# Shaping a nanobody against a SET domain methyltransferase

The starting design is a 116-residue nanobody with no reliably modelled position on its target, a SET domain-containing protein-lysine N-methyltransferase. All structures and outcomes here are model predictions, untested by experiment.

Target sequence: MDVSTYISQKGKKGAKSKIEGRGLLAVKPIKKGEIVAIKGGHIIDWETLKKHEKLIGASYLQIADDFILAPLTKSEIDKVMMFLNHSCSPNVGVRGEITFVAMRDIKAGEELTIDYAMIDDNNYRMKCSCGARNCRKVVTGKDWKRKDLQRKYGNYFSTFLLAKIKREK

Starting nanobody: EVQLVESGGGLVQAGGSLRLSCAASGSVYRIPAQGWYRQAPGKQRVVVASIGLLGTTFYSNSVKGRFTISRDNAKNTVYLQMNSLKPEDTAVYYCWLKSWSKAEYWGQGTQVTVSS

In silico complex, binder last:
């Protein structure tokens, strides 16, 4: 098995995005609970990411405090990318660490999006203009701490974030 | 959509300093690279400096030690501090951003002119 990301046949990665650049687009209807992607890559630490930052860029997924999935060669980059853009009104959530599922029924033509609060625990802080009515305007790598998002997304956070949320209770 | 707006260019005497700013608008998350290119008259656009997602910087050999790139994530703004300017630094300076989806965005450019 190579390190390729699985993308559902109902999705098209790399399509033009209304949010930013390229995205992941539903080309057929997707039912709630269906798997839309399973992230591939090599398991590396943050030190290794920094050494390979030019190659990897943002083509990684955090799976624990100290560990990430990432490509390590140029030929792997396109194989591992999911093209999931951030939205403050997402339709995709996480099951486990690497499995991405529809949180609701999704019509053909919709862009598949995730709230990065469900996957990040890092020092990111950026303005957001995703266009959602409920856009929080500033998105950070600590948004998983927000009680309103915890209620909104429930168990759709990645597992390592769910463990952190439970410890706060 | 992402838009980039440069400011801070102008005319300066050799040995002087300028600070360029580039404000990004739109949905800009996990930016793997942003920075500055320049294009002198009759020449190709070439990289001057860049800053990566984790803060790793790159400088072209011609500007090392004189130019400093920095980023203010709260303002979505990248800066280029240019010290000890030389006439050969005269160029149009372009802000550049590469998104996580590999889309590239460019500013309109700002003129920097260094007189002897």
């Amino acid at each position: 098995m190579d390190v390729s990301t699985y993308i559902s046949q109902k999705g098209k990665k790399g399509a033009k995005s209304k949010i930013e650049g390229r995205g992941l687009l539903a080309v057929k209807p997707i039912k709630k609970g269906e798997i839309v992607a399973i992230k591939g890559g090599h398991i590396i630490d943050w030190e290794t990411l920094k050494k390979h930052e030019k190659l990897i860029g943002a083509s990684y997924l955090q799976i624990a405090d100290d560990f990430i999935l990432a490509p390590l060669t140029k030929s792997e980059i396109d194989k591992v990318m999911m093209f999931l853009n951030h939205s403050c009104s997402p339709n995709v959530g996480v099951r486990g660490e690497i499995t991405f599922v529809a949180m609701r029924d999704i019509k053909a033509g919709e862009e598949l999006t995730i709230d990065y609060a469900m996957i990040d625990d890092n020092n990111y802080r950026m303005k957001c203009s995703c266009g959602a009515r409920n856009c929080r305007k500033v998105v950070t790598g600590k948004d998983w701490k927000r009680k309103d998002l915890q209620r909104k997304y429930g168990n759709y956070f990645s597992t390592f974030l769910l463990a952190k949320i439970k410890r706060e209770k | 959509e992402v838009q980039l707006v440069e400011s801070g260019g102008g005319l300066v005497q050799a040995g002087g300093s300028l600070r360029l700013s580039c404000a990004a608008s739109g949905s800009v998350y996990r930016i793997p690279a942003q920075g500055w290119y320049r294009q002198a008259p009759g020449k190709q656009r070439v990289v001057v400096a860049s800053i990566g997602l984790l803060g790793t910087t790159f400088y072209s050999n011609s500007v090392k030690g004189r130019f400093t790139i920095s980023r203010d994530n709260a303002k979505n703004t990248v800066y280029l501090q240019m010290n000890s300017l030389k006439p050969e630094d005269t160029a149009v300076y372009y802000c550049w951003l590469k998104s996580w989806s590999k889309a590239e965005y460019w500013g309109q450019g700002t003129q920097v002119t260094v007189s002897s």

Numbering runs sequentially along each chain, without an antibody scheme. Substitutions are always in the nanobody, whose binding loops are CDR1, CDR2 and CDR3. Each candidate is built on and compared with the template, the best design so far.

## The three binding loops

Is a candidate with V28I in CDR1, L53F in CDR2, and S101F and K102A in CDR3 predicted to strengthen or weaken binding? It is predicted to weaken it, and is set aside. The loops become more hydrophobic, but no dependable pose emerges to explain the loss.

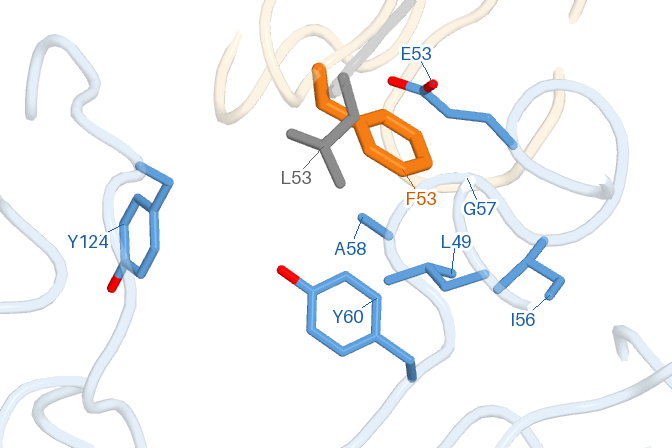
L53F near target Glu53, Ala58 and Tyr60, with the old side chain gray, the new one orange and target residues blue. Only one of the repeated predictions is pictured each time, with dashes for its possible hydrogen bonds; the text follows the consensus of the predictions, so the two can differ.

Which way should S101N and K102S shift affinity? Downward; affinity likely drops. CDR3 gains an amide and loses a positive charge, but with the placement still uncertain, neither can be blamed.

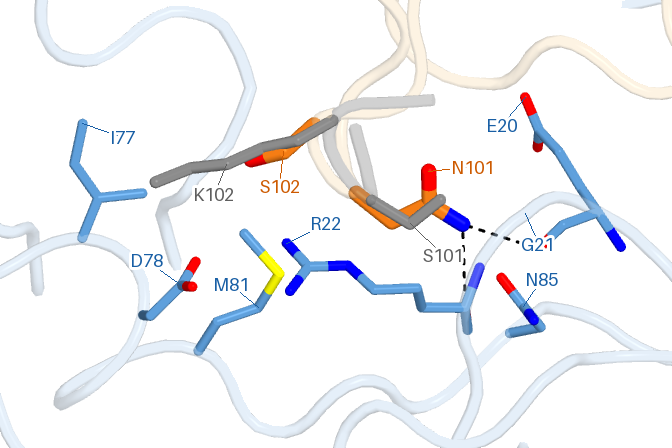
S101N and K102S near target Arg22, Asp78 and Asn85.

Where does predicted binding move with A33E in CDR1? Nowhere; it stays about flat. A methyl side chain gives way to an acid with no identifiable partner, and the template stays.

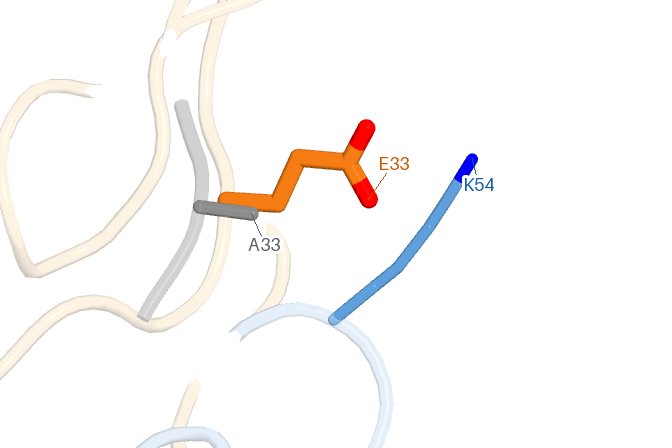
A33E near target Lys54.

Do L53F and L54E in CDR2, with W100S and S101Y in CDR3, cost us anything? Yes, predicted binding falls. The candidate adds charge and redistributes aromatic bulk without settling on the target.

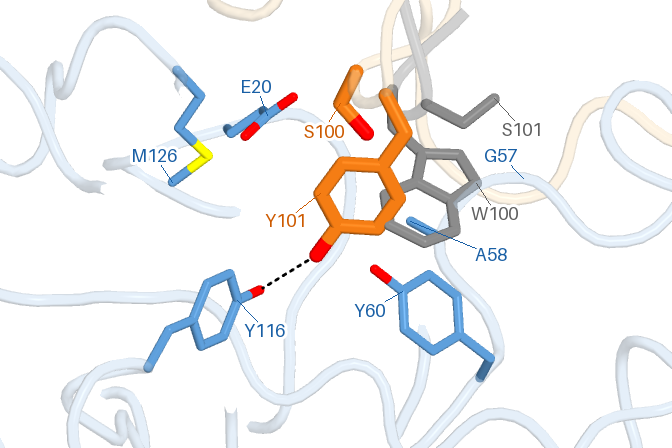
S101Y and W100S near target Glu20, Tyr60 and Tyr116, with the old binder laid onto the new pose.

Does L53F alone strengthen or weaken modelled binding? It weakens it. A ring offers more packing surface than the nanobody's Leu53, but finds no definite place in this template.

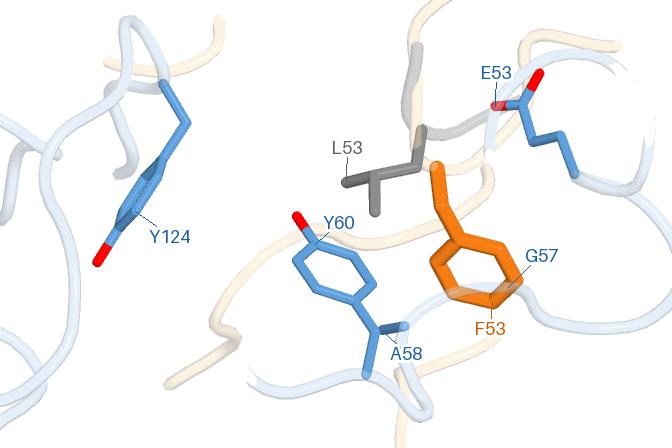
L53F near target Gly57, Ala58 and Tyr60.

Which way should R30N in CDR1 shift affinity? Downward; it likely drops. A long, positive side chain becomes short and neutral, though no trustworthy contacts show whether length or charge matters.

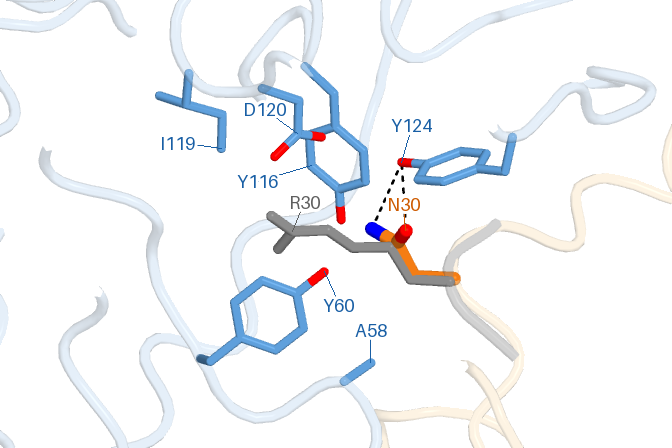
R30N near target Tyr116, Asp120 and Tyr124.

Where does computed binding move with Y29V and R30V in CDR1, G52H in CDR2 and W100S in CDR3? It stays about level, although a pose now appears. The nanobody's Val29 rests against target His86, Cys128 and Cys130, Val30 against target Tyr116, and His52 against target Glu53 and Lys54. Its Ser100 only grazes the surface. A definite pose is evidently not enough, and the template stays.

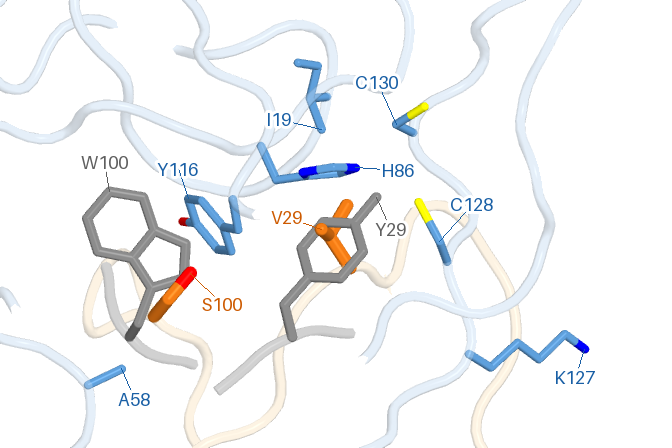
Y29V and W100S near target His86, Tyr116 and Cys128.

Does pairing A33E with L53F cost anything? No; predicted binding holds, and the template is unchanged. The acid may offset the penalty of L53F alone, but the pose is too uncertain to show how.

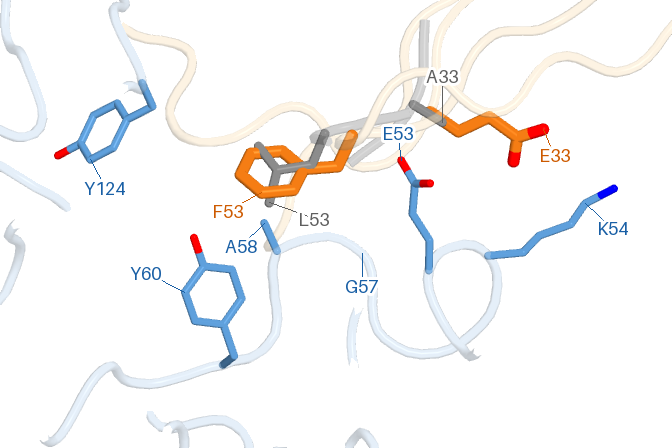
L53F and A33E near target Glu53, Lys54 and Tyr60.

Are G26H and R30Y in CDR1, L53I in CDR2 and Y105H in CDR3 expected to strengthen or weaken binding? They are expected to weaken it. CDR1 trades flexibility and charge for rings, and no firm contacts account for the result.

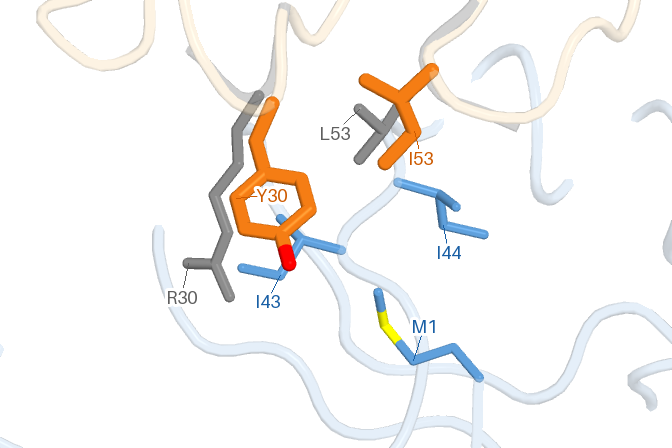
R30Y and L53I near target Met1, Ile43 and Ile44, with the old binder laid onto the new pose.

Which way should L53P shift affinity? Downward again, in the prediction. Proline restricts the backbone and removes its hydrogen-bond donor, which might disturb CDR2, though the placement remains unresolved.

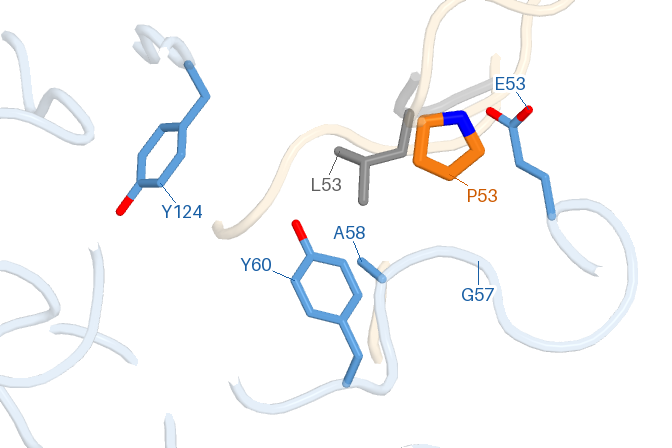
L53P near target Glu53, Gly57 and Ala58.

Where does modelled binding move with Y29W and R30I in CDR1, plus S101A and Y105D in CDR3? It moves down. Charge shifts toward negative, but without a credible pose the cause is unknown.

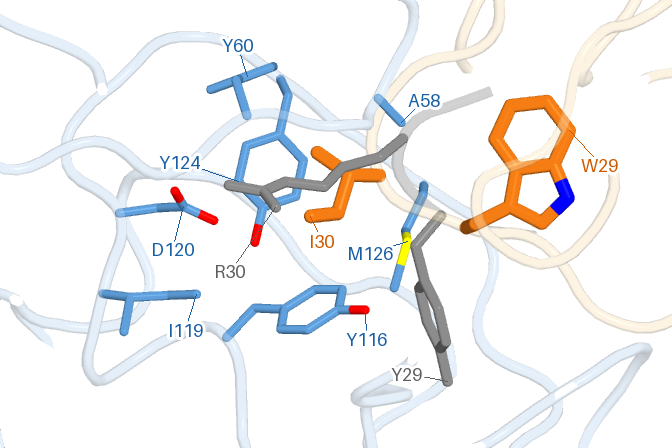
Y29W and R30I near target Tyr116, Asp120 and Met126.

## CDR2, CDR3 and position 33

Do G52L and L53F in CDR2, with W100Q and S101N in CDR3, cost us anything? No, predicted binding improves, and this candidate becomes the template.

The previously unplaced nanobody now has a pose. Its Leu52 lies against target Glu53 and Lys54 in a helix. Its Phe53 covers target Ala58 and Tyr60 and makes a backbone hydrogen bond to target Glu53. In CDR3, Gln100 hydrogen-bonds to target Tyr116, while Asn101 bonds to target Asn85 and the backbone of target Arg22, and touches target Phe83.

Hydrophobic packing in one loop and amide hydrogen bonds in the other plausibly work together. No single substitution earns the credit, and L53F alone was unfavorable.

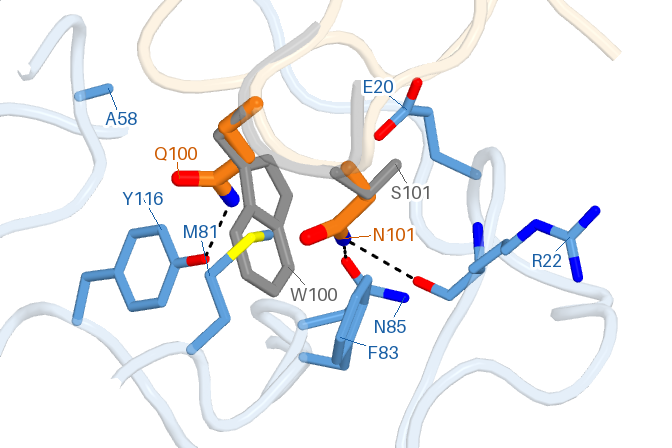
W100Q and S101N near target Arg22, Asn85 and Tyr116.

Are A33E in CDR1 and K102R in CDR3 predicted to strengthen or weaken binding? They are predicted to strengthen it, and both enter the template.

The nanobody's Ala33 had no stable contact, whereas Glu33 forms a salt bridge with target Lys54. Its Lys102 paired with target Asp78 and leaned on target Met81; Arg102 gives up that salt bridge and lies against target Ile77 and Met81. Elsewhere, the nanobody's Ser27, Pro32 and Gln100 gain contacts, while Phe53 and Thr56 lose some.

A33E made no clear difference to the starting design, so any benefit probably depends on a pose that puts the target's lysine within reach. Its share cannot be separated from that of K102R.

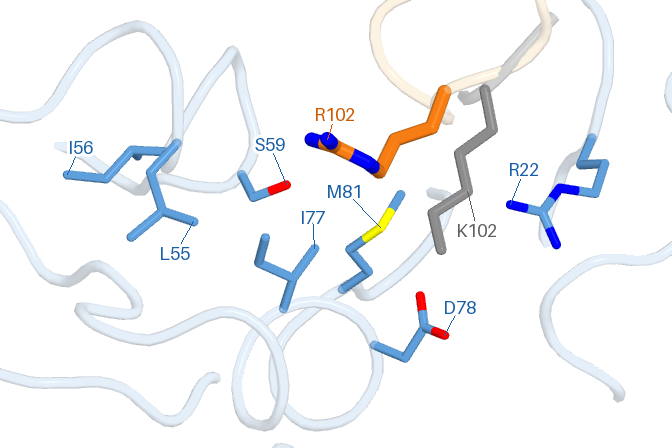
K102R near target Ile77, Asp78 and Met81.

Which way should L54D and F58W, both in CDR2, shift affinity? Downward; it likely drops sharply, and the candidate is discarded. The nanobody's Leu54 had nestled against target Leu49, Lys50 and Glu53, and its Phe58 against target Lys54. Now the pose dissolves. Aspartate may forfeit hydrophobic packing and repel target Glu53, or tryptophan may be too bulky.

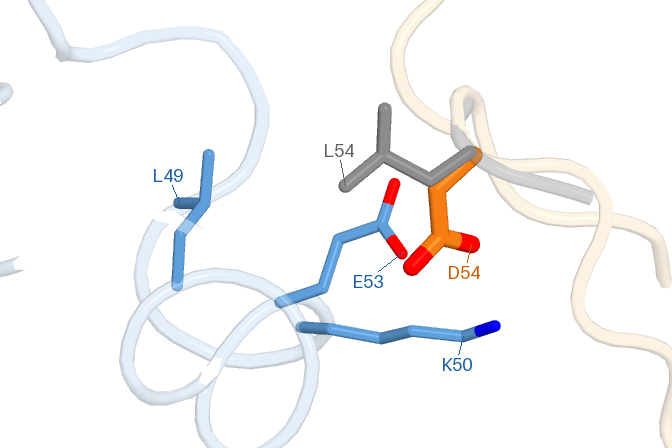
L54D near target Leu49, Lys50 and Glu53, with the variant laid onto the earlier design's pose.

## CDR1 and its neighbors

Where does predicted binding move with Y29F, R30L and I31G in CDR1, plus R102K in CDR3? It falls steeply, so the template stays.

The nanobody's Tyr29 had sat against target His86, Tyr116 and Met126, and its Arg30 had formed a salt bridge with target Asp120. Its Ile31 had no lasting contact, and Arg102 touched target Ile77 and Met81. No reliable pose survives. Leucine cannot replace the salt bridge, and glycine may loosen the loop, but the causes are entangled.

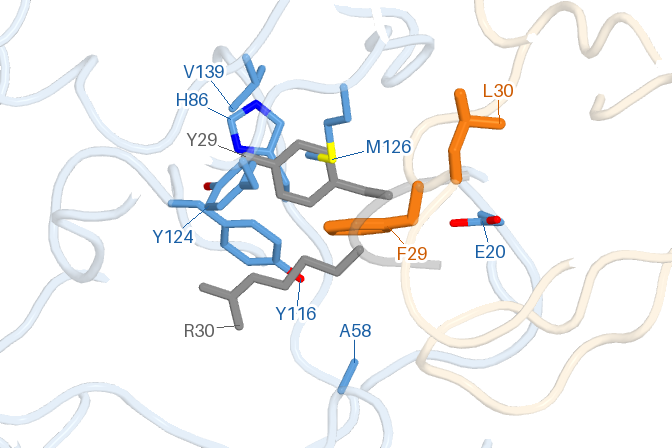
Y29F and R30L near target His86, Tyr116 and Met126.

Does P32N in CDR1 cost us anything? No, it brings a large predicted gain and joins the template.

The nanobody's Pro32 simply rested on target Gly57 and Ala58. Asn32 keeps the contact with target Gly57 and hydrogen-bonds to the backbone of target Ala58, which proline's side chain cannot do. The nanobody's Phe53 also settles onto target Gly57, Ala58 and Tyr60. Its Tyr29 leaves target Tyr116, and Gln100 loses hydrogen bonds to target Glu20 and Asn85. The new bond and better seating of the ring probably outweigh these losses.

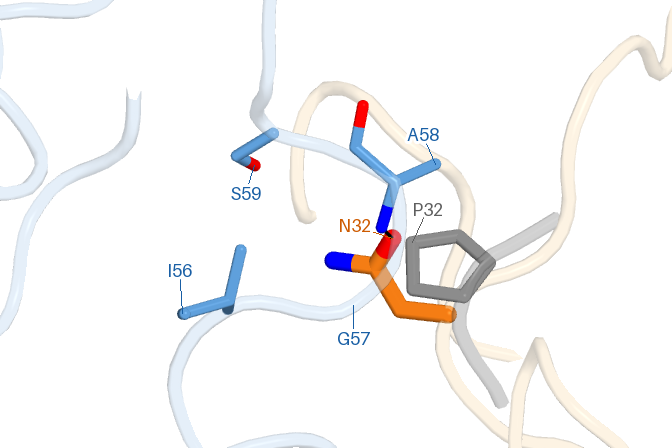
P32N near target Gly57 and Ala58.

Are G26A, R30K and E33D in CDR1, with F53L in CDR2, expected to strengthen or weaken binding? They are expected to weaken it, and none is kept.

The nanobody's Lys30 and Asp33 preserve the salt bridges to target Asp120 and Lys54. However, Ala26 loses glycine's backbone hydrogen bond to target Ser129, though neighboring Ser27 gains one. The nanobody's Leu53 adds a backbone bond to target Glu53 but misses target Tyr60 and Tyr124, which phenylalanine reached. Lost aromatic packing is a plausible cause, although it is not isolated.

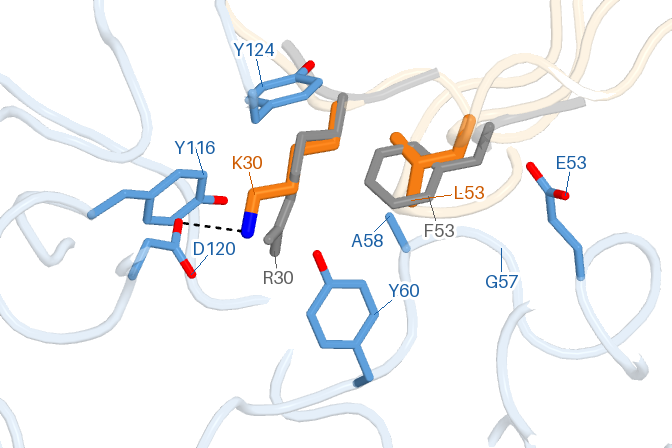
R30K and F53L near target Tyr60, Asp120 and Tyr124.

Which way should R30K alone shift affinity? Neither way; it is likely about unchanged, and the template keeps arginine. Lysine makes the same salt bridge to target Asp120 and the same contacts with target Ala58 and Tyr124, though the nanobody's Tyr29 slips off target Ile19. This suggests that the previous candidate's loss involves its other substitutions.

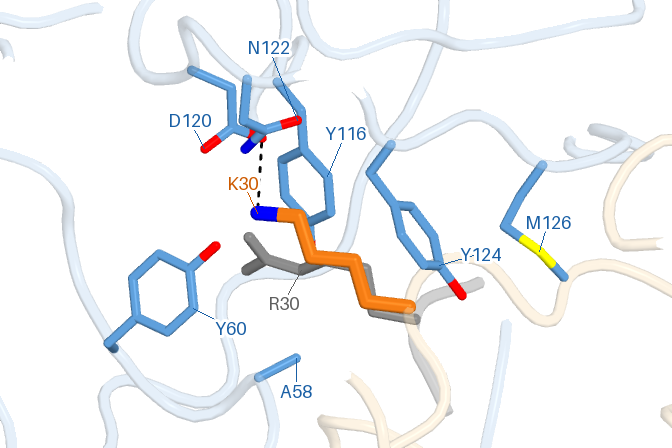
R30K near target Ala58, Asp120 and Tyr124.

## The whole interface

The best design carries P32N, A33E, G52L, L53F, W100Q, S101N and K102R. It is predicted to bind far better than the start, with moderate confidence in its interface.

Final nanobody: EVQLVESGGGLVQAGGSLRLSCAASGSVYRINEQGWYRQAPGKQRVVVASILFLGTTFYSNSVKGRFTISRDNAKNTVYLQMNSLKPEDTAVYYCWLKSQNRAEYWGQGTQVTVSS

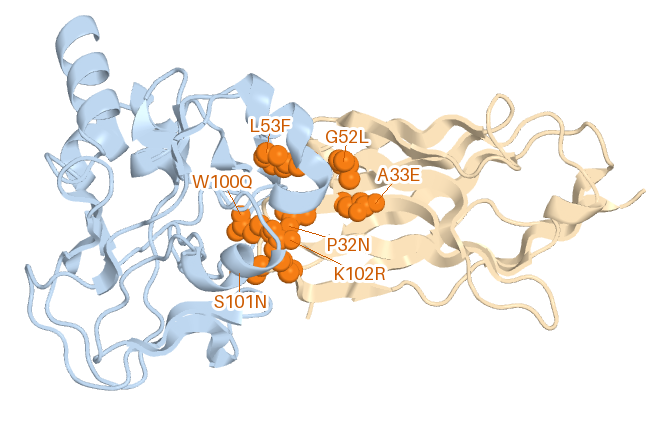
The final complex, with the target pale blue, the nanobody pale orange and side chains that differ from the start as orange spheres.

In CDR1, the predictions favor asparagine at 32 to bond to the target's Ala58 backbone, the most clearly isolated gain. They also favor a long, positive side chain at 30 facing target Asp120, and an acid at 33 facing target Lys54. The nanobody's Gly26 meets target Ser129, and its Tyr29 sits against target His86 and Met126.

In CDR2, they favor leucines at 52 and 54 along the target helix, and phenylalanine at 53 against target Tyr60 and Tyr124. In CDR3, they favor amides at 100 and 101 for target Tyr116, Arg22 and Asn85. Arginine at 102 ends up packed against target Ile77 and Met81, with hydrogen bonds to target Ser59 and the backbone of target Leu55 and Ile56.

The predictions caution against an acid at nanobody position 54 and against removing the charge at 30, though that evidence comes mostly from combined substitutions. They also discourage adding hydrophobic bulk in isolation: even Phe53 features in a gain only when other loop positions change with it.